Changes to a nanobody designed against a MarR family regulator

The target is a MarR family transcriptional regulator from Methanobrevibacter.

Target sequence: MVKMGVGEEKDIFDEMSLILLMYNISQNGIKFARLKSKELTNIRECYYLLKIYYSERELSQEDICDIFCQSKGTVAKTLRKLEDKGYIERIINKDNRRKYILKLTKKGDELIPVLKREADHWHNAVGLAEVSEETMDVIRTVARKSYNLVNE

Starting nanobody, numbered sequentially along the chain: QVQLVESGGGLVQAGGSLRLSCAASGRILGTYDFGWFRRAPGKEREFVATIGPKRDYTFYTDSVKGRFTISRDHAKNTVSLQMNSLRPEDTAVYYCAALRPYSFGFSSASATYWGQGTRVTVSA

Here is the predicted structure of the unmutated complex.
Amino acid sequence: MVKMGVGEEKDIFDEMSLILLMYNISQNGIKFARLKSKELTNIRECYYLLKIYYSERELSQEDICDIFCQSKGTVAKTLRKLEDKGYIERIINKDNRRKYILKLTKKGDELIPVLKREADHWHNAVGLAEVSEETMDVIRTVARKSYNLVNE
Amino acid sequence: QVQLVESGGGLVQAGGSLRLSCAASGRILGTYDFGWFRRAPGKEREFVATIGPKRDYTFYTDSVKGRFTISRDHAKNTVSLQMNSLRPEDTAVYYCAALRPYSFGFSSASATYWGQGTRVTVSA
Repeated sequence: MVKMGVGEEKDIFDEMSLILLMYNISQNGIKFARLKSKELTNIRECYYLLKIYYSERELSQEDICDIFCQSKGTVAKTLRKLEDKGYIERIINKDNRRKYILKLTKKGDELIPVLKREADHWHNAVGLAEVSEETMDVIRTVARKSYNLVNE
Repeated sequence: QVQLVESGGGLVQAGGSLRLSCAASGRILGTYDFGWFRRAPGKEREFVATIGPKRDYTFYTDSVKGRFTISRDHAKNTVSLQMNSLRPEDTAVYYCAALRPYSFGFSSASATYWGQGTRVTVSA
């Protein structure tokens, strides 16, 4: 039962635009994850680890900046935290000694199941797992266009 | 075109074992999570087990932990589900699925490709 007002006339979510709803869902997902584990409370850390895990190619810090549309400073700080925690390592590129390749450590690899399980709990608990494929396709289209507008 | 073909279903007494297999056409094992879902009579499809693309990390629904084992054979491009200590409640049509990369949650909405299913019946 939602603790907001009576559903007919004072449901605050009925007045929110789609983008504000998405923002609230995202923020609540982060808060939910913090209740489960203090080890990875930064959503950027989680997404970087997952991107490295699923990437078909080797990724550099610059790739992370481009993929996530984040500043070099923010990315460097986040990668440093992940490295200090033992989840990633930087490997010197044999073809370019001044360029590092990001790799998951064994500890980092072992965290992936935990991240996916927490995401599964969240998705099931709030009904995200039941969103139709049609709705997902609309959201994907909007996401793709927004990314292209700021990275072109 | 990607196709997933399940095999290994059948009738077994409670306490018995079955091994399901899923053969994938095409080279999708390297980028997709693969999983097994099941649909019991009169119910919706539910998640059973999944295995990751690179490190073979596995996830199981609570009711099958310790009894079922998912595995993959990269050389044969197959995913298997070993089902031990079967119970009548495990009776269902079992489906192989390829799940979207970077998916959160192991719901049927995450699946891009589905097999036709293989029937498992566990008699008391």

All structures and effects on binding described here are computed predictions, not measurements.

What does p.Asp33Phe/p.Lys54Val do to the starting nanobody? It is predicted to weaken binding, so the start remains the parent sequence. Binder Asp33 in CDR1 hydrogen bonds to target Tyr54 and forms a salt bridge with target Lys116, while binder Lys54 in CDR2 bonds to the target backbone at Tyr53 and Ser55. Hydrophobic side chains cannot supply these bonds, a plausible cause, though the mutant cannot be placed reliably on the target.

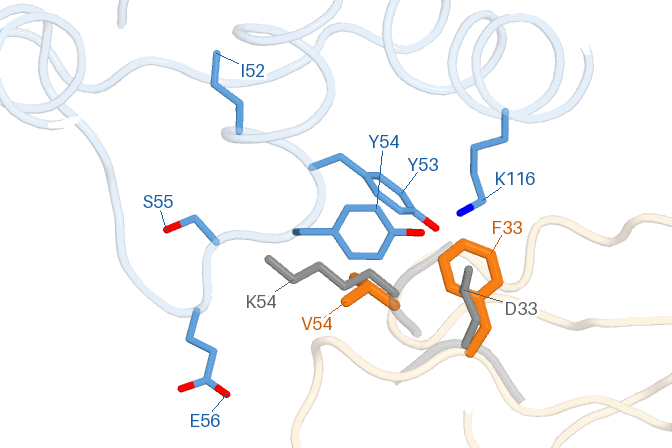
Binder p.Asp33Phe/p.Lys54Val is laid onto the parent's pose, with old side chains gray, new ones orange and target residues, including Tyr53, Tyr54 and Lys116, blue. These views use one predicted model apiece and draw its polar contacts as dashes; some don't hold up in repeat predictions, and the text doesn't count them.

How does p.Leu29Ile/p.Ser103Gly fare? This pair is predicted to impair binding and is dropped. Binder Leu29 has no stable contact, and Ser103 in CDR3 only grazes target Lys116. The mutant's position is uncertain, and the contacts do not explain the loss.

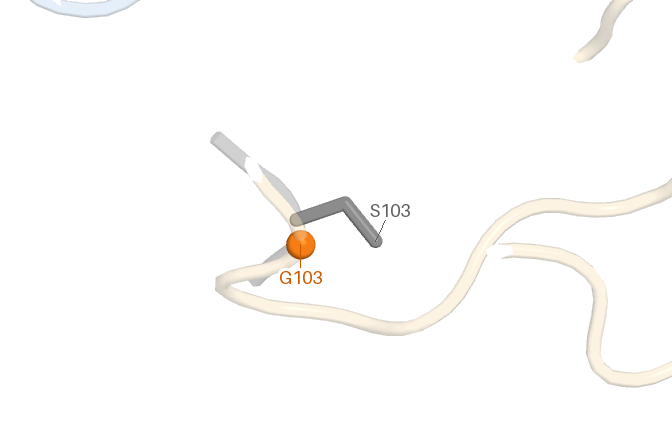
Binder p.Ser103Gly is shown, with no target residue near enough to draw.

What happens with p.Asp33Gly/p.Gly105Arg? Binding is predicted to weaken, and the parent sequence stays. Glycine removes the side chain linking binder position 33 to target Tyr54 and Lys116. Binder Gly105 lies close to target Lys116, Asp120 and His123, where arginine may be crowded, but no dependable model of the complex confirms this.

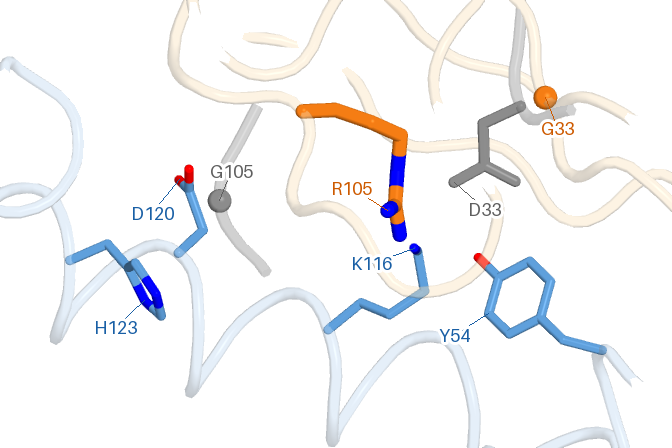
Binder p.Asp33Gly/p.Gly105Arg is laid onto the parent's pose beside target Tyr54, Lys116, Asp120 and His123.

What is the effect of p.Thr31Arg/p.Tyr32Arg in CDR1? It is predicted to improve binding greatly, and this mutant becomes the parent sequence. Where binder Thr31 rests against target Glu56, Arg31 lies against target Tyr54, whose aromatic ring may suit a long, positively charged neighbor. Binder position 32 makes no lasting contact before or after. Elsewhere, binder Lys54 gains a salt bridge to target Asp109, and the binder's Phe106 backbone bonds to target Asn124, while some CDR2 packing is lost. Neither change can be credited alone.

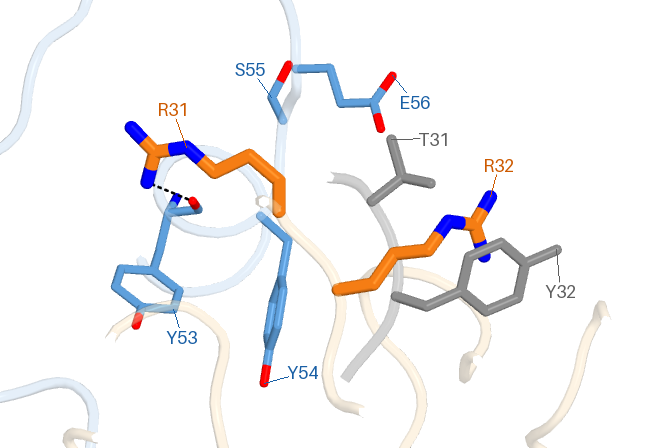
Binder p.Thr31Arg/p.Tyr32Arg appears with target Tyr53, Tyr54, Ser55 and Glu56.

How does CDR2 respond to p.Pro53Val/p.Phe59Leu? The pair is predicted to impair binding severely and is discarded. Binder Pro53 nestles against target Tyr53 and Tyr54, and binder Phe59 against target Lys116 and Arg117. The mutant has no trustworthy placement, but losing proline's rigidity and a broad aromatic face could loosen the fit.

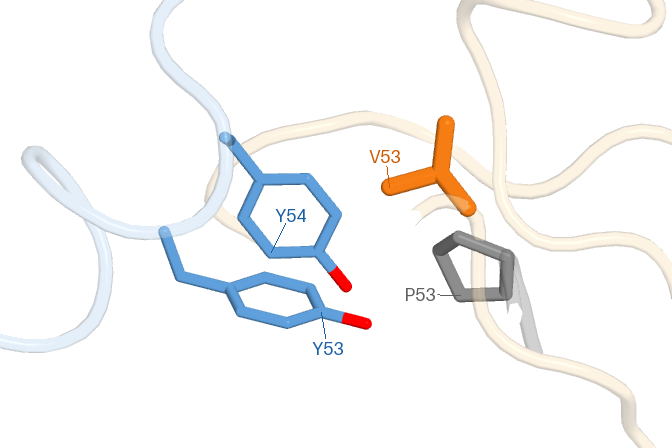
Binder p.Pro53Val is shown beside target Tyr53 and Tyr54.

What follows from p.Arg31Asn/p.Phe106Thr? It is predicted to weaken binding, so neither change is kept. Binder position 31 moves from target Tyr54 back to Glu56. Binder Thr106 still touches target Asp120 and hydrogen bonds to Asn124, but lacks the ring's packing against the latter. The salt bridge to target Asp109 passes from binder Lys54 to Arg55. Shorter side chains may cover these patches less well.

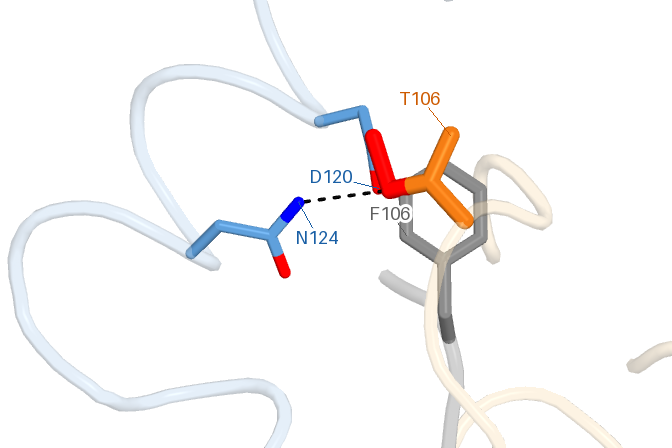
Binder p.Phe106Thr is drawn with target Asp120 and Asn124.

And what of p.Arg31Val/p.Ser107Thr? Binding is predicted to weaken sharply, leaving the parent sequence in place. Binder Val31 also meets target Glu56 instead of Tyr54, and the salt bridge from binder Lys54 again disappears. Binder Thr107 stays against target Ala129 but loses serine's hydrogen bond to its backbone. The repeated pattern hints that the reach of Arg31 matters, though threonine's extra methyl may also fit poorly.

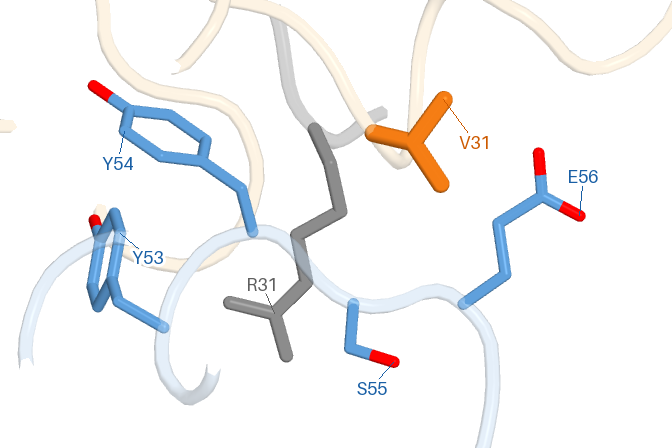
Binder p.Arg31Val appears near target Tyr53, Tyr54, Ser55 and Glu56.

How does p.Arg32Lys/p.Gly105Thr/p.Phe106Tyr compare? The trio is predicted to impair binding and is set aside. Binder position 32 still has no stable partner. The backbone hydrogen bond to target Asp120 moves from binder position 105 to 106, which lets go of target Asn124, and binder Thr105 presses on target His123. The nanobody shifts on the target, perhaps to make room for a side chain where glycine has none.

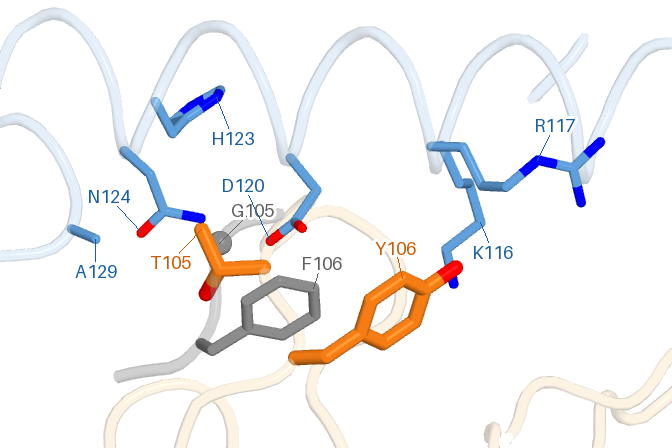
Binder p.Gly105Thr/p.Phe106Tyr is shown among target residues including Lys116, Asp120, His123 and Asn124.

What does p.Gly52Leu/p.Ala109Asn do? It is predicted to strengthen binding, and both changes enter the parent sequence. Binder Leu52 reaches target Lys116 from a position that had no regular contact. In CDR3, Ala109 merely brushes target Glu133, whereas the binder's new Asn109 hydrogen bonds to the target backbone at Leu128 and Val131. Added packing and an amide suited to exposed backbone could each help, apparently outweighing contacts lost by binder Tyr57 and Tyr102.

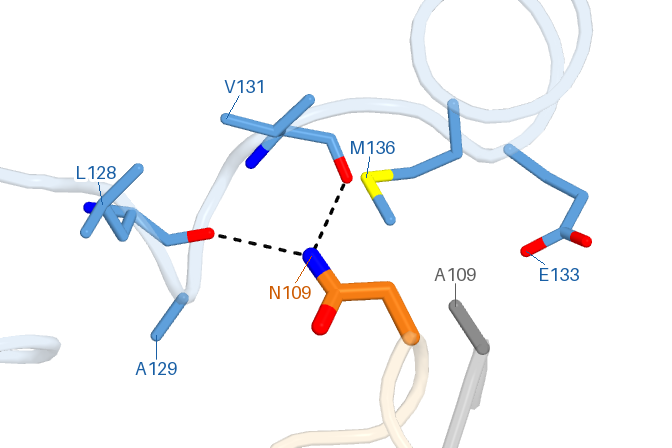
Binder p.Ala109Asn is drawn with target Leu128, Ala129, Val131, Glu133 and Met136.

What comes of p.Arg55Gly/p.Ser108Ala? It is predicted to leave binding about the same and is not carried forward. Binder Arg55 gives up a salt bridge to target Asp109 and a backbone bond to target Tyr53, while binder position 108 stays disengaged. Binder Lys54 already pairs with that aspartate and now bonds to the tyrosine, which may make the arginine dispensable.

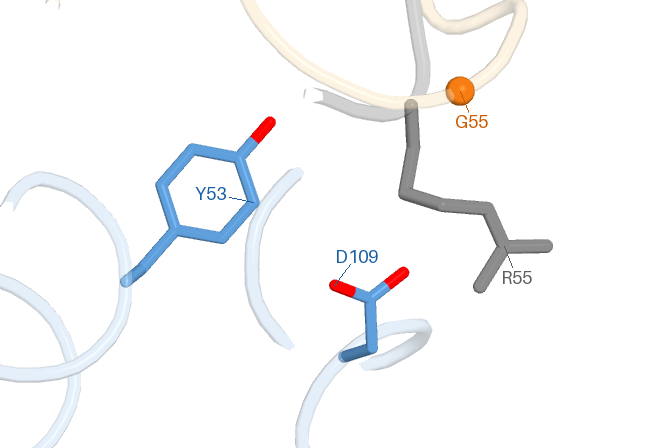
Binder p.Arg55Gly is shown beside target Tyr53 and Asp109.

How does p.Phe34Met/p.Leu52Gly/p.Phe106Tyr turn out? This combination is predicted to weaken binding greatly and is dropped. Binder position 34 has no settled contact either way, and Tyr106 keeps phenylalanine's contacts with target Lys116 and Asp120. Binder Gly52 loses leucine's packing on target Lys116, and nearby CDR2 backbone bonds to target Tyr53 vanish. Leucine may support that loop, although the other changes could contribute.

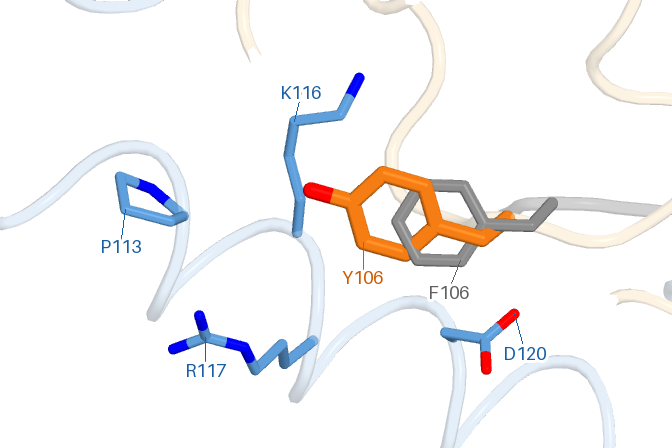
Binder p.Phe106Tyr appears with target Pro113, Lys116, Arg117 and Asp120.

What is the result of p.Gly30Ser/p.Tyr102Leu? Predicted binding is essentially unchanged, and the parent sequence is retained. Binder position 30 loses a faint contact with target Glu56. Binder Tyr102 lies against target Lys51 and hydrogen bonds to it, whereas leucine only skims that area, suggesting the bond is not essential.

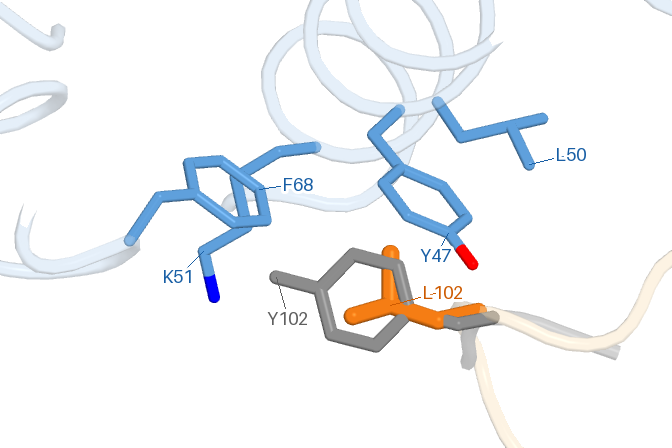
Binder p.Tyr102Leu is drawn with target Tyr47, Leu50, Lys51 and Phe68.

Where does p.Lys54Ile/p.Ser107Ile lead? It is predicted to impair binding severely, and neither change survives. Binder Ile54 still contacts target Tyr53 but cannot form a salt bridge with target Asp109, and binder Pro53 and Arg55 lose their backbone bonds to that tyrosine. Binder Ile107 reaches target His123 as well as Ala129. The lost charge, the added bulk at 107 or both may be responsible.

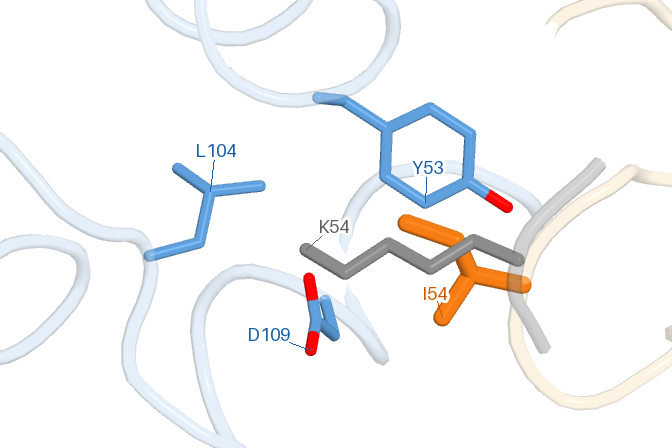
Binder p.Lys54Ile is shown with target Tyr53, Leu104 and Asp109.

What happens with p.Ile28Thr/p.Tyr102Leu/p.Ser107Ala? The mutant is predicted to improve binding and becomes the parent sequence. Binder position 28 only grazes target Glu56 in either form. Binder Leu102 gives up the hydrogen bond to target Lys51 but this time settles against both Leu50 and Lys51, while binder Ala107 keeps serine's contact with target Ala129. Nonpolar side chains plausibly suit these carbon-rich surfaces. Since the earlier mutant carrying Leu102 was neutral, the gain cannot be assigned to leucine alone.

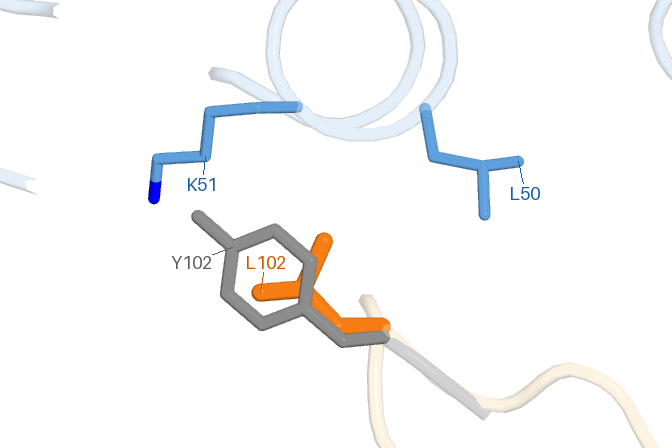
Binder p.Tyr102Leu appears beside target Leu50 and Lys51.

How does CDR3 respond to p.Arg100Asp/p.Phe106Ala/p.Asn109Arg? Binding is predicted to weaken greatly, so the parent sequence stands. All three binder positions disengage: Arg100 from its salt bridge with target Glu133, Phe106 from target Lys116 and Asp120, and Asn109 from the target backbone at Leu128, Ala129 and Val131. Reversing a charge, removing a ring and replacing a compact amide could each be costly.

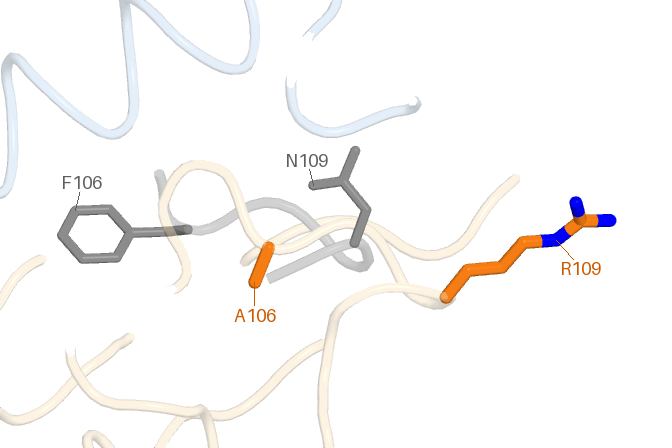
Binder p.Phe106Ala/p.Asn109Arg is shown with the old binder laid onto the new pose and no target residue near enough to draw.

What does p.Gly30Arg/p.Leu52Thr/p.Arg100Lys bring? It is predicted to impair binding heavily and is discarded. Binder position 30 loses the backbone bond to target Glu56 that it makes in this parent. Binder Lys100 loses the salt bridge to target Glu133 yet stays near the positive target Arg140, probably leaving repulsion uncompensated. Binder Thr52 bonds to target Tyr53 and rests on Lys116, both of which leucine now only brushes, but this evidently falls short of offsetting the losses.

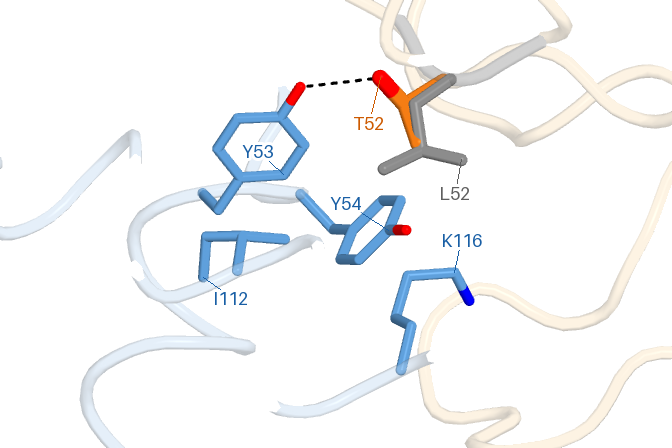
Binder p.Leu52Thr is drawn with target Tyr53, Tyr54, Ile112 and Lys116.

How does p.Leu52Tyr/p.Pro53Ala/p.Asn109Tyr fare? These changes are predicted to weaken binding sharply and are not kept. Binder Tyr52 reaches target Lys116, Arg117 and Asp120, but binder Ala53 loses proline's packing on target Tyr53, and other CDR2 contacts lapse. Binder Tyr109 lies against target Val131 and Met136, keeping a hydrogen bond only to the backbone of target Leu128. The large rings may win new contacts at the expense of better ones.

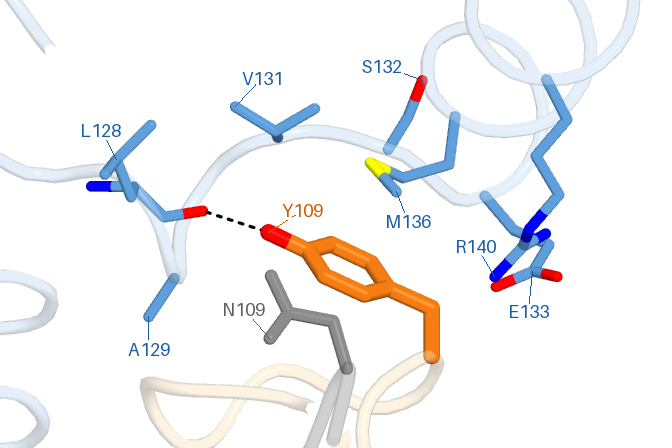
Binder p.Asn109Tyr appears among target residues including Leu128, Ala129, Val131 and Met136.

What is the effect of p.Gly30Asn/p.Ala107Phe? The pair is predicted to impair binding, and the parent sequence stays. Binder Asn30 loses glycine's backbone bond to target Glu56. Binder Phe107 touches target His123 as well as Ala129, just as isoleucine does, so bulk here may be unwelcome, though it is never tested alone.

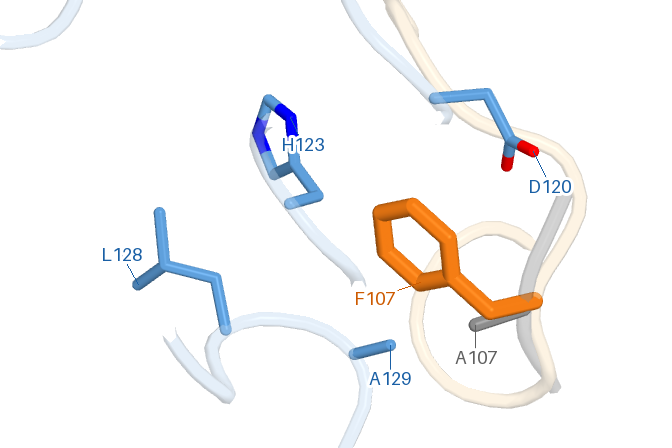
Binder p.Ala107Phe is shown with target Asp120, His123, Leu128 and Ala129.

The best design overall carries p.Ile28Thr/p.Thr31Arg/p.Tyr32Arg/p.Gly52Leu/p.Tyr102Leu/p.Ser107Ala/p.Ala109Asn, a combination predicted to improve binding greatly over the start.

Its sequence: QVQLVESGGGLVQAGGSLRLSCAASGRTLGRRDFGWFRRAPGKEREFVATILPKRDYTFYTDSVKGRFTISRDHAKNTVSLQMNSLRPEDTAVYYCAALRPLSFGFASNSATYWGQGTRVTVSA

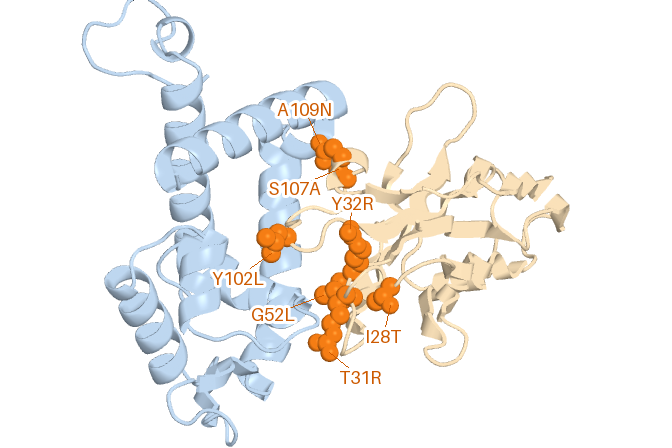
The whole final complex shows the target in pale blue and the binder in pale orange, with side chains that differ from the start as orange spheres.

What does this target want from a binder? Because every mutant combines changes, preferences at single positions are inferences. Around target Tyr53, Tyr54 and Glu56, the predictions favor a binder with glycine at 30, a long arginine at 31 and a rigid proline at 53, supported by a medium-sized hydrophobic leucine at 52. They also favor complementary charges: binder Asp33 for target Lys116, binder Lys54 for target Asp109 and binder Arg100 for target Glu133.

In CDR3, the predictions favor glycine at 105, phenylalanine at 106 against target Lys116 and Asp120, a small residue at 107 facing target Ala129, and asparagine at 109 to bond with the target backbone. Binder Phe104 sits among target Cys46, Tyr47, Leu50, Ala119 and His123 and looks like an anchor, though it is never varied. Binder positions 55 and 102 appear more forgiving.

The predictions argue against removing the charge pairs at binder positions 33, 54 and 100, shortening the side chains at 31 or 106, and placing bulky residues at 105, 107 or 109, even when these touch more of the target.